# Nanobody mutations against a Clostridium TumE family protein

The target is a toxin-antitoxin system TumE family protein from Clostridium.

Target sequence: MIKQKLALRKTRFDILEDEYENIISEIFNIDQTGKVSIPGLVTRKKFVFKDNSFLSITEWYTKDGYISYYNYDWYKNKNEIIEKFHSEPHKEKAKQTKTEPFHKHRHDLLGQEIREPNYDLQELYDILDHIESHIIQKIK

Starting nanobody, numbered sequentially along the chain: QVQLVESGGGLVQPGGRLRLSCAASGFTNDRVYIQWYRQSPGTERELVAAITTRKGLLDYGDSVKGRFTISRDNAKTTVYLEMNSLKPEDTATYYCSARHPGQRYWGRGTQVTVSS

Computed backbone of the complex, before any changes:
């Protein structure tokens, strides 16, 4: 059922890119599949981090400037996904997580994708803080 | 430890003004993204304004652009929200929030009521 959630405004990428410049080595204005942004409709970006992992970013918008849904996919390299953060609800209610529309994907030891609830990494800022913590720990 | 303390809320007539303060302390680096959010009963929290502490980049919610101004003092310990031309629909609990690497922090909130 519908839960009270913070409305997600479209990301101010100028602010976000400045705030995380310490971990970003390169920014591309295309996603992992090579698709580009369409102004007012969808933003597509790829952030390459200093540990050579990267985040593929897709944000779709409403007319009012809110995110209608997003896919933020964090890759170790082009062939290996670390974690996916999505906000599009599953069409079958029985497969929905407790945090719909927000959910995560990871891969188990057999390579199978597992859909999980996402309680705390629902905004791109939260996800970048999480990624930064991972990167800082590996460097040290 | 990070602490956020809001003040300055109250009752004001339509068309009036208020100044909210957020005293922020305990941050370990200069990358802090300070935000004002508001929430009315039965609604989701809504971004009102934000300021970055390093470069002073600003953001505003569409409903408050041109009426509200976010700023901070020279000592960089307090963030202000100047609220002008207040409307009944601005009635809400106003929360100061901060992003510091690895965590988000919230103040307790201060009530703003715009009523004649």
């Amino acid at each position: 059922m519908i839960k009270q959630k913070l409305a997600l405004r479209k990301t101010r990428f100028d602010i976000l890119e400045d705030e995380y410049e310490n971990i970003i080595s390169e920014i591309f204005n295309i996603d992992q599949t090579g698709k580009v942004s369409i102004p007012g409709l969808v933003t597509r970006k790829k952030f390459v981090f200093k540990d050579n992992s990267f985040l593929s970013i897709t944000e779709w918008y409403t007319k009012d400037g809110y995110i209608s849904y997003y896919n933020y996919d964090w890759y170790k390299n082009k062939n290996e996904i670390i974690e996916k953060f999505h906000s599009e609800p599953h069409k079958e209610k029985a497969k929905q997580t407790k945090t719909e529309p927000f959910h995560k994907h990871r891969h188990d030891l057999l390579g199978q994708e597992i859909r999980e609830p996402n309680y705390d990494l629902q905004e791109l800022y939260d996800i970048l803080d999480h990624i930064e913590s991972h990167i800082i720990q590996k460097i040290k | 430890q990070v602490q956020l303390v809001e003040s300055g809320g109250g009752l004001v007539q339509p068309g009036g003004r208020l100044r909210l303060s957020c005293a922020a302390s305990g941050f370990t680096n200069d990358r802090v993204y300070i935000q004002w959010y508001r929430q009315s009963p039965g609604t989701e929290r809504e971004l009102v304004a934000a300021i970055t502490t390093r470069k002073g980049l600003l953001d505003y919610g569409d409903s408050v652009k041109g009426r509200f101004t976010i700023s901070r003092d020279n000592a960089k310990t307090t963030v202000y929200l100047e609220m002008n031309s207040l409307k009944p629909e601005d009635t809400a609990t106003y929360y100061c929030s901060a992003r510091h690497p690895g965590q988000r922090y919230w103040g307790r909130g201060t009530q703003v009521t715009v009523s004649s």

All structures and outcomes here come from a structure prediction model, and real binding may differ.

## Step 1: D59Y

D59Y, in the binder's CDR2, ranks worse than the starting design and is dropped. It trades a small acidic side chain for a large aromatic one. The model cannot reliably place either version on the target, so contacts offer no explanation.

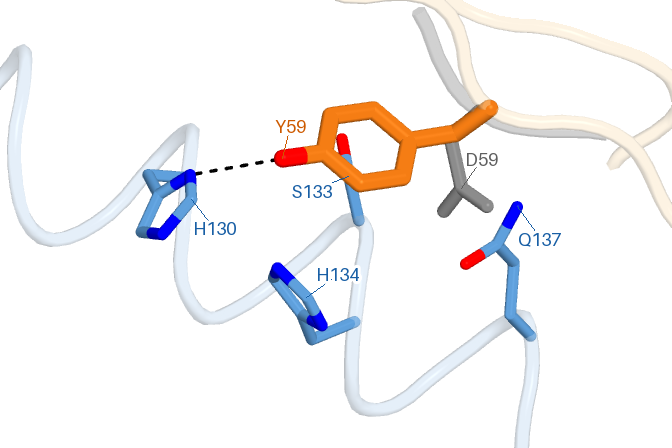
D59Y near target H130, S133, H134 and Q137, with the old binder laid onto the new pose, the old side chain gray, the new one orange and target residues blue. Throughout, dashed lines are the polar contacts of just the one model drawn; the text follows the consensus of the predictions, so the two can differ.

## Step 2: R31I, Y33L and T53I

R31I and Y33L in CDR1, together with T53I in CDR2, are predicted to be harmful, so the starting design stays. All three replace side chains that can hydrogen bond with plain hydrocarbon. The binder's position remains uncertain, and the loss cannot be traced to any one mutation.

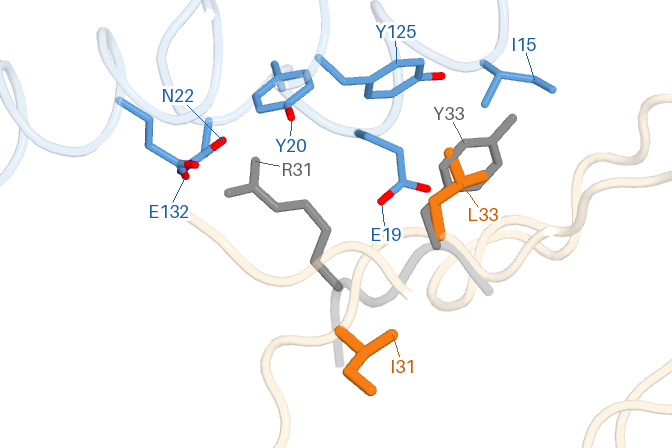
Y33L and R31I, with target I15, E19, Y20 and Y125.

## Step 3: R54Q

With R54Q in CDR2, the nanobody is far more likely to bind, by the model, and becomes the best design so far. It now takes a defined position, with its neutral Q54 just brushing target D18, E19 and E21. Arginine would seem a natural partner for these acids, and such light contacts do not explain the size of the gain.

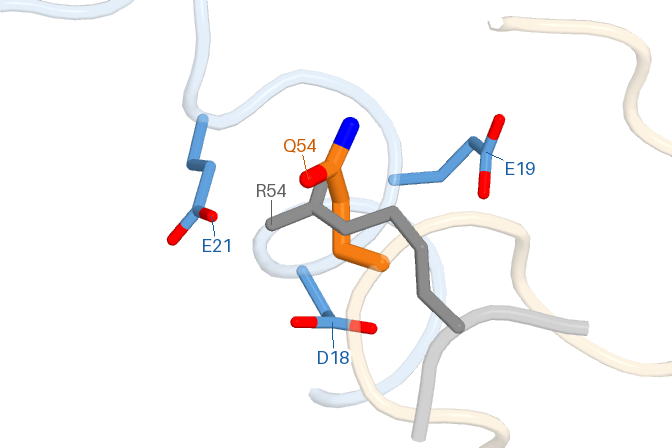
R54Q beside target D18, E19 and E21.

## Step 4: Y33L, R99S and Q103R

Combining Y33L with the CDR3 mutations R99S and Q103R is predicted to be harmless, but brings no gain and is not kept. Binder Y33 rests against target I15, E19 and Y125, while the smaller leucine reaches only Y125. Serine at binder position 99 replaces salt bridges to target D126 and D129 with hydrogen bonds. New contacts, including binder R103 against target D120, may offset these losses.

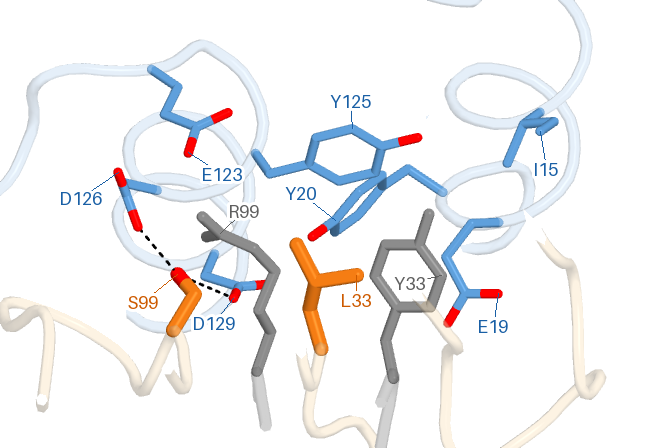
R99S and Y33L, with target I15, E19, Y125, D126 and D129.

## Step 5: R31N, R99Y and Q103Y

The variant carrying R31N in CDR1 and R99Y and Q103Y in CDR3 ranks far worse and is discarded. Beforehand, binder R31 forms a salt bridge with target E132, and binder R99 with target D126 and D129. Afterward the model finds no dependable placement. Removing positive charges that face an acidic surface is a plausible cause, as is the added ring bulk.

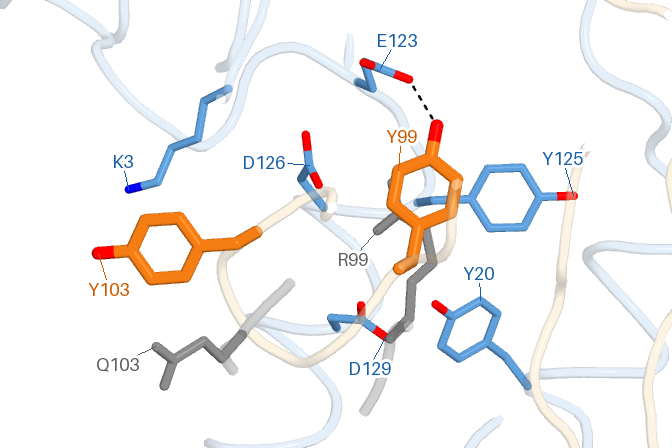
R99Y and Q103Y, with target E123, Y125, D126 and D129.

## Step 6: Q54Y, R99E and G102Y

Q54Y in CDR2, with R99E and G102Y in CDR3, is expected to hurt greatly, and none is retained. The binder again has no settled position. Its E99 would probably be repelled by target D126 and D129, and a tyrosine might disturb the backbone hydrogen bond between binder G102 and target D129. These effects cannot be separated from that of Q54Y.

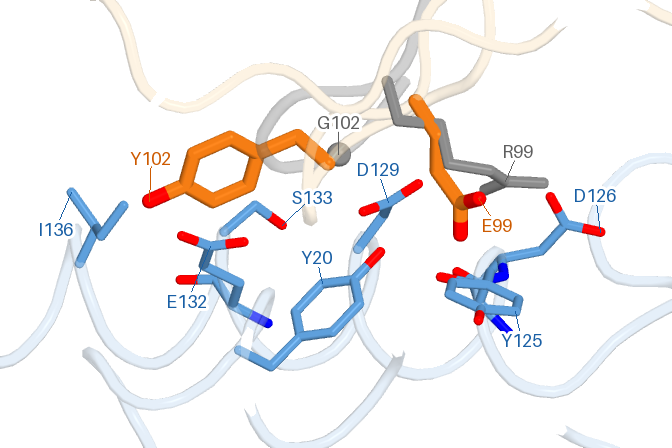
R99E and G102Y laid onto the earlier design's pose, near target Y125, D126, D129 and S133.

## Step 7: T53I

On its own, T53I in CDR2 ranks worse than the best design so far and is set aside. Binder T53 hydrogen bonds to target E19 through both its backbone and its hydroxyl. Isoleucine has no hydroxyl and makes no lasting contact here, and neighboring binder T52 loses touch with target I15. New salt bridges to target E21 and R9 apparently do not compensate.

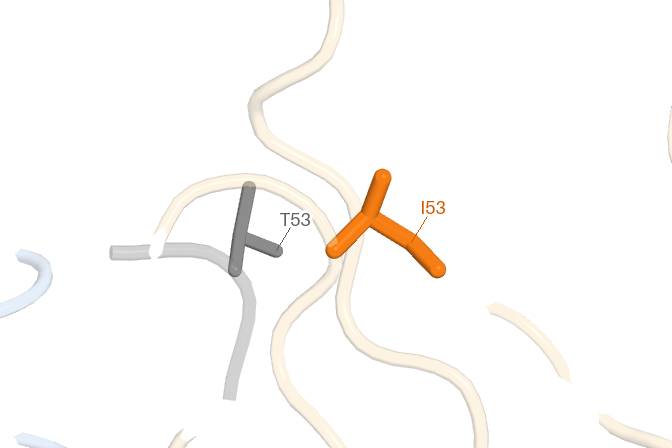
T53I, with the old binder laid onto the new pose and no target residue close enough to draw.

## Step 8: D30N, Q35R and R99S

D30N and Q35R in CDR1, plus R99S in CDR3, are predicted to be helpful, and all three join R54Q in the best design so far. Binder position 30 has no stable contact before or after. Binder Q35 has none either, but R35 forms salt bridges with target E123 and D126. Binder S99 gives up arginine's salt bridges and hydrogen bonds to target D126.

In effect, a positive charge moves from CDR3 to CDR1, where it may meet the acidic patch more favorably. The binder also shifts, gaining hydrogen bonds to target Y66, E19 and the D18 backbone, so no single mutation can take the credit.

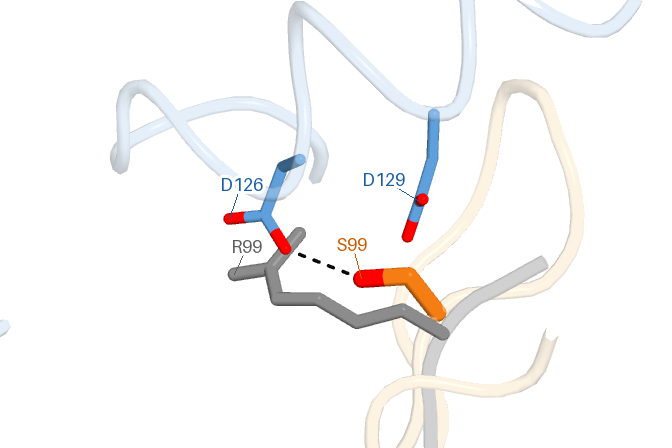
R99S near target D126 and D129, with the old binder laid onto the new pose.

## Step 9: S99A

S99A in CDR3 ranks about the same, so serine stays. Alanine cannot make serine's hydrogen bond to target D126, but it nestles against target D120 and D126 while nearby backbone hydrogen bonds rearrange. The hydroxyl therefore seems dispensable, at least when its replacement is small.

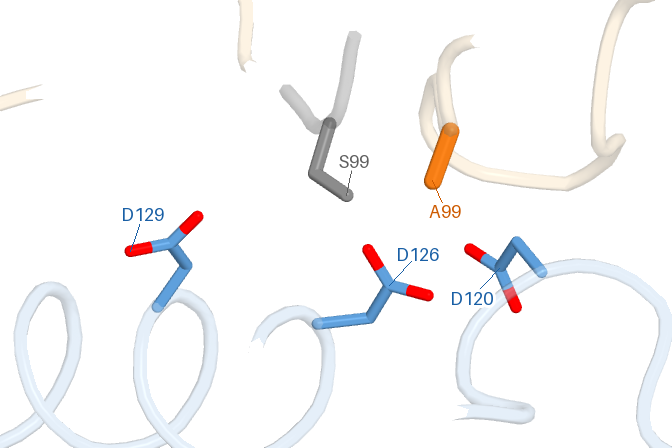
S99A with target D120, D126 and D129.

## Step 10: Y33L, T53I and Q103R

Y33L, T53I and Q103R, one in each CDR, are together expected to help, and this variant becomes the best design so far. Binder L33 preserves the contact with target Y125, which is all that tyrosine provides after step 8. The backbone of binder I53 hydrogen bonds to target E19, which threonine only grazes in this background. Binder R103, like glutamine, just skims target D120, and framework Y37 gains contact with target E123.

T53I alone is harmful in step 7, and the other two belong to a neutral set in step 4. Their value appears to depend on the shifted pose or on one another.

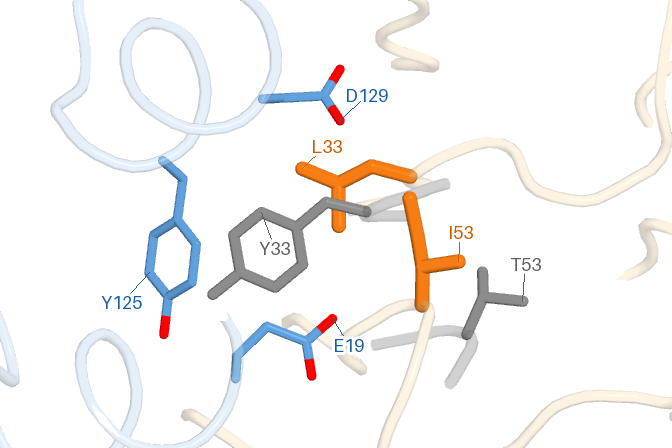
T53I and Y33L, with target E19, Y125 and D129.

## Step 11: Q54L

By the model, Q54L in CDR2 makes the design less likely to bind, and glutamine is retained. Binder Q54 lies against target E19, bonds to it through the backbone, and offers a side-chain hydrogen bond to target E132. Leucine keeps only a faint contact with E19, and binder I53 and K55 also lose their backbone bonds to it. A nonpolar side chain seems poorly suited to holding this loop among acids.

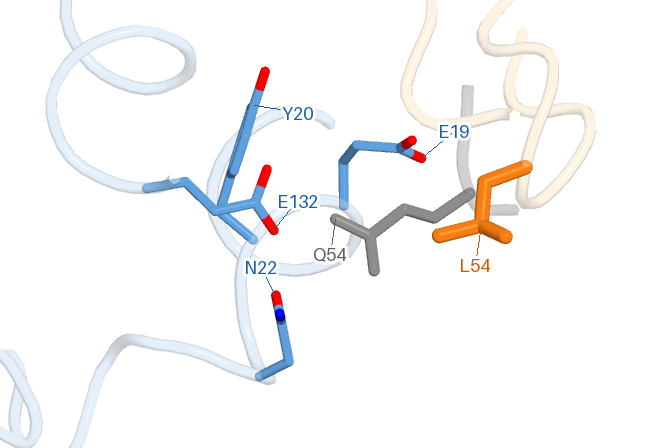
Q54L with target E19, Y20, N22 and E132.

## Step 12: L57D, P101L and R104Q

L57D in CDR2, with P101L and R104Q in CDR3, is predicted to be very harmful, and the set is dropped. Binder L57 lies across target I15, D18 and E19. Aspartate still reaches I15 but puts a negative charge beside both acids. Binder Q104 loses arginine's salt bridges to target E123 and D126, and L101 exchanges proline's contact with target S133 for a backbone bond to D129. Both charge changes probably contribute, though neither is tested alone.

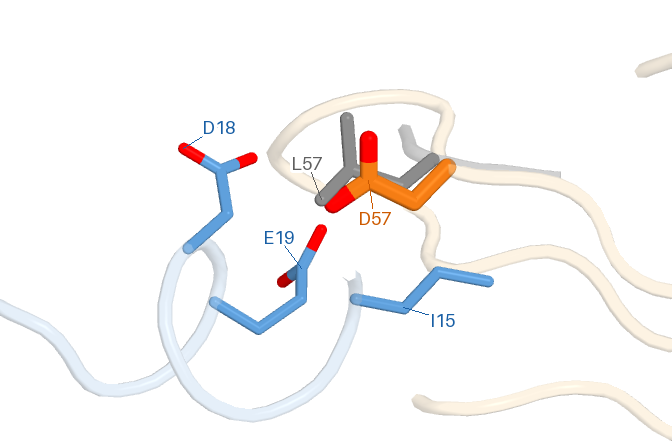
L57D beside target I15, D18 and E19.

## Step 13: T52R, L57I and L58T

The CDR2 mutations T52R, L57I and L58T rank far worse and are not kept. Binder T52 hydrogen bonds to target E19, L57 covers the same target helix, and L58 makes only glancing contact with target I15. The variant cannot be docked with confidence. Arginine may be too long for threonine's place despite its favorable charge, but the other mutations could also be responsible.

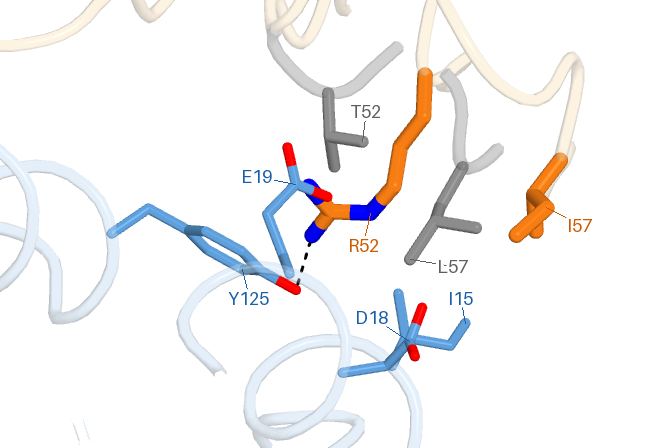
T52R and L57I, with target I15, D18, E19 and Y125.

## Step 14: Q54R, S99H and P101N

Q54R in CDR2, alongside S99H and P101N in CDR3, is expected to hurt, leaving the best design so far unchanged. Binder R54 forms salt bridges with target D18 and E19, and H99 hydrogen bonds to target D126 and D129. However, binder N101 lacks proline's contact with target S133, R35 loses its salt bridge to target D126, and Y37 loses its hold on target E123. The local gains seem to come at the cost of more useful contacts.

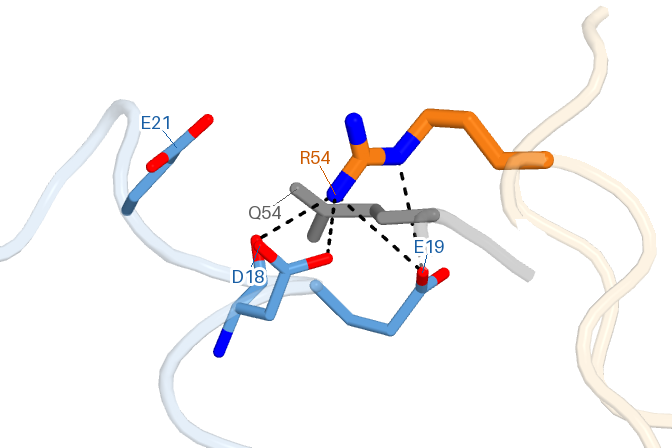
Q54R near target D18, E19 and E21, with the old binder laid onto the new pose.

## Step 15: R35K

R35K in CDR1 leaves the nanobody far less likely to bind, by the model, so arginine stays. Binder R35 pairs with both target E123 and D126, whereas lysine pairs only with E123. Hydrogen bonds from binder T52 and I53 to target E19 also disappear. Since the charge is unchanged, arginine's longer reach and broad guanidinium group probably matter for spanning the two acids.

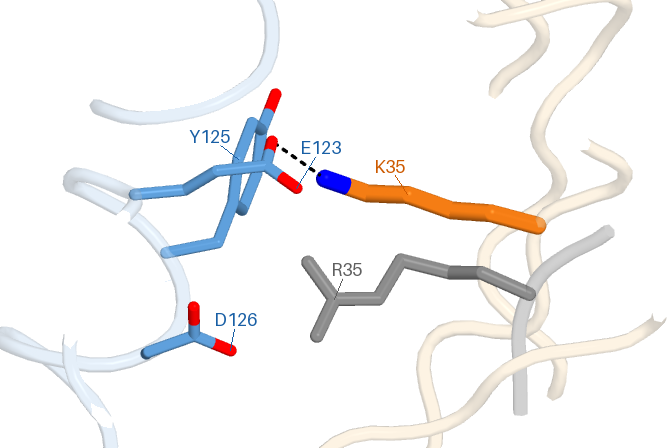
R35K with target E123, Y125 and D126.

## Step 16: T52R, L57V and D59G

With T52R, L57V and D59G in CDR2, the design ranks far worse and is discarded. Glycine removes the side chain through which binder D59 forms salt bridges with target R9 and R12, and valine shortens the one covering target I15. No reliable placement remains. T52R is shared with step 13, which makes it a suspect without isolating it.

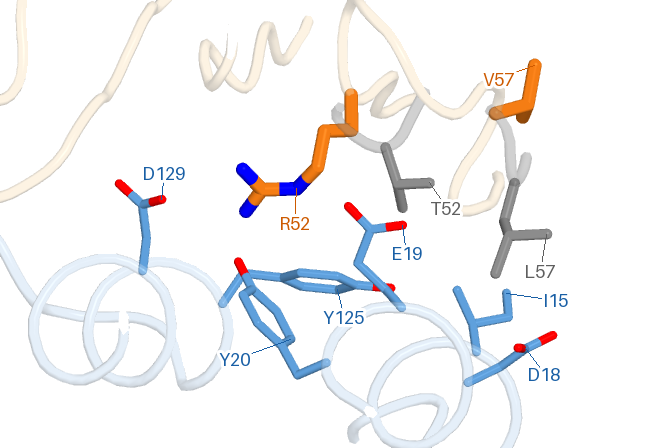
T52R and L57V laid onto the earlier design's pose, near target I15, D18, E19 and Y125.

## Step 17: Q54R, L58P and P101N

Q54R and L58P in CDR2, with P101N in CDR3, are predicted to be harmless but no better, and are not carried forward. Binder R54 forms a salt bridge with target E19, P58 stays at the fringe of the interface, and N101 hydrogen bonds to target D129 and S133. Lost bonds from binder E46 to target Y66 and binder T52 to target E19 may cancel these gains. Q54R and P101N also occur in step 14, which points toward S99H as the problem there, unless L58P compensates here.

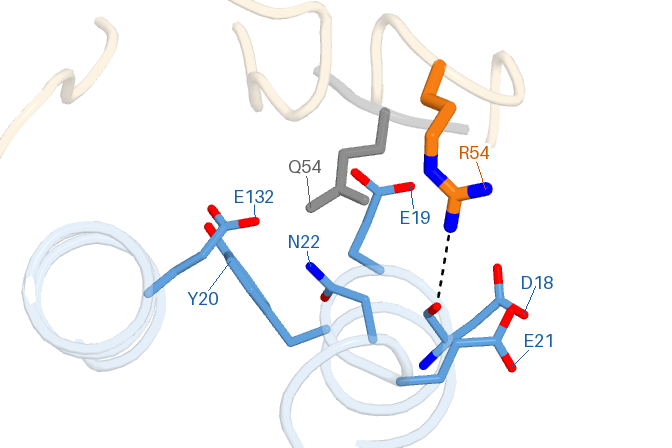
Q54R with target D18, E19, E21 and E132.

## Step 18: S99L

S99L in CDR3 is expected to hurt badly and is dropped. Binder S99 hydrogen bonds to target D126, while the leucine variant has no trustworthy position on the target. Alanine also lacks that bond and is tolerated, so bulk is the likelier cause. Arginine fits here before step 8, suggesting that space becomes limited once the pose shifts and binder R35 engages the same aspartate.

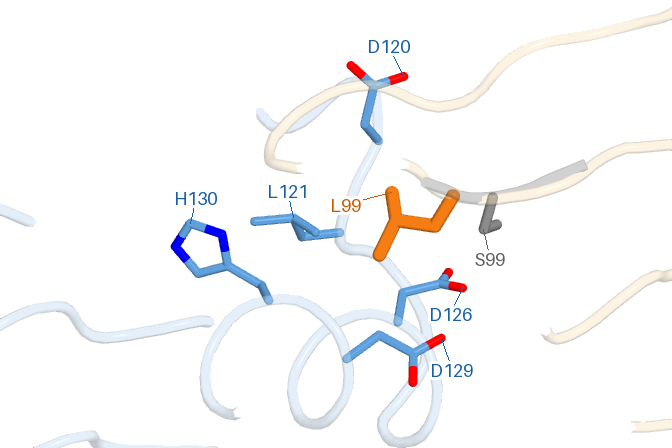
S99L with target D120, L121, D126, D129 and H130.

## The final design

The best design overall comes from step 10 and carries D30N, Y33L, Q35R, T53I, R54Q, R99S and Q103R. It ranks far better than the start, and the model is moderately confident in its interface.

Final sequence: QVQLVESGGGLVQPGGRLRLSCAASGFTNNRVLIRWYRQSPGTERELVAAITIQKGLLDYGDSVKGRFTISRDNAKTTVYLEMNSLKPEDTATYYCSASHPGRRYWGRGTQVTVSS

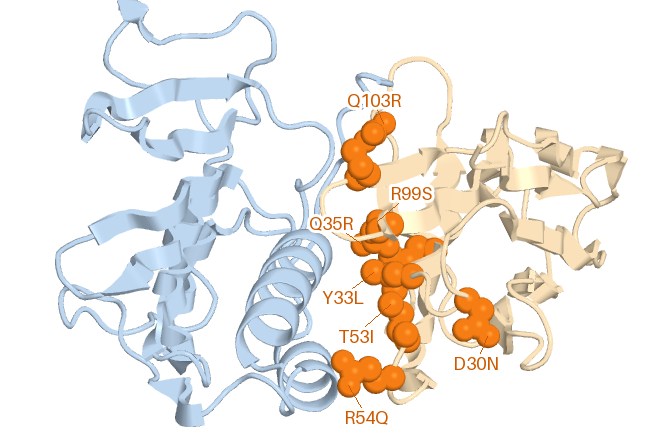
The final complex, with the target pale blue, the binder pale orange and side chains that differ from the start as orange spheres.

## What the predictions favor

The site is largely acidic, and the predictions favor precisely placed positive charge. Binder R35 and R104 both pair with target E123 and D126, and even lysine is a poor substitute at 35. With R35 present, binder position 99 does best small, as serine or alanine. Leucine at binder position 33 is enough to cover target Y125.

CDR2 holds the region around target I15, D18 and E19. The favored binder has threonine at 52 and backbone hydrogen bonds from 53 to 55, all directed at target E19, with a polar residue such as glutamine at 54 and a nonpolar leucine at 57. Binder K55 pairs with target D18 and E21, while binder D59 meets a basic patch, target R9 and R12. Framework residues add to the interface, with Y37 on target E123, E46 on target Y66, and E44, R45 and W106 along the target's N-terminal loop.

Single mutations argue against lysine at binder position 35 and leucine at 54 or 99. Combined mutations argue, less directly, against acids at 57 or 99, arginine at 52, and removing the charge at 59 or 104. These preferences can change with the rest of the design, so a mutation that ranks worse in one background may be worth trying again after the pose shifts.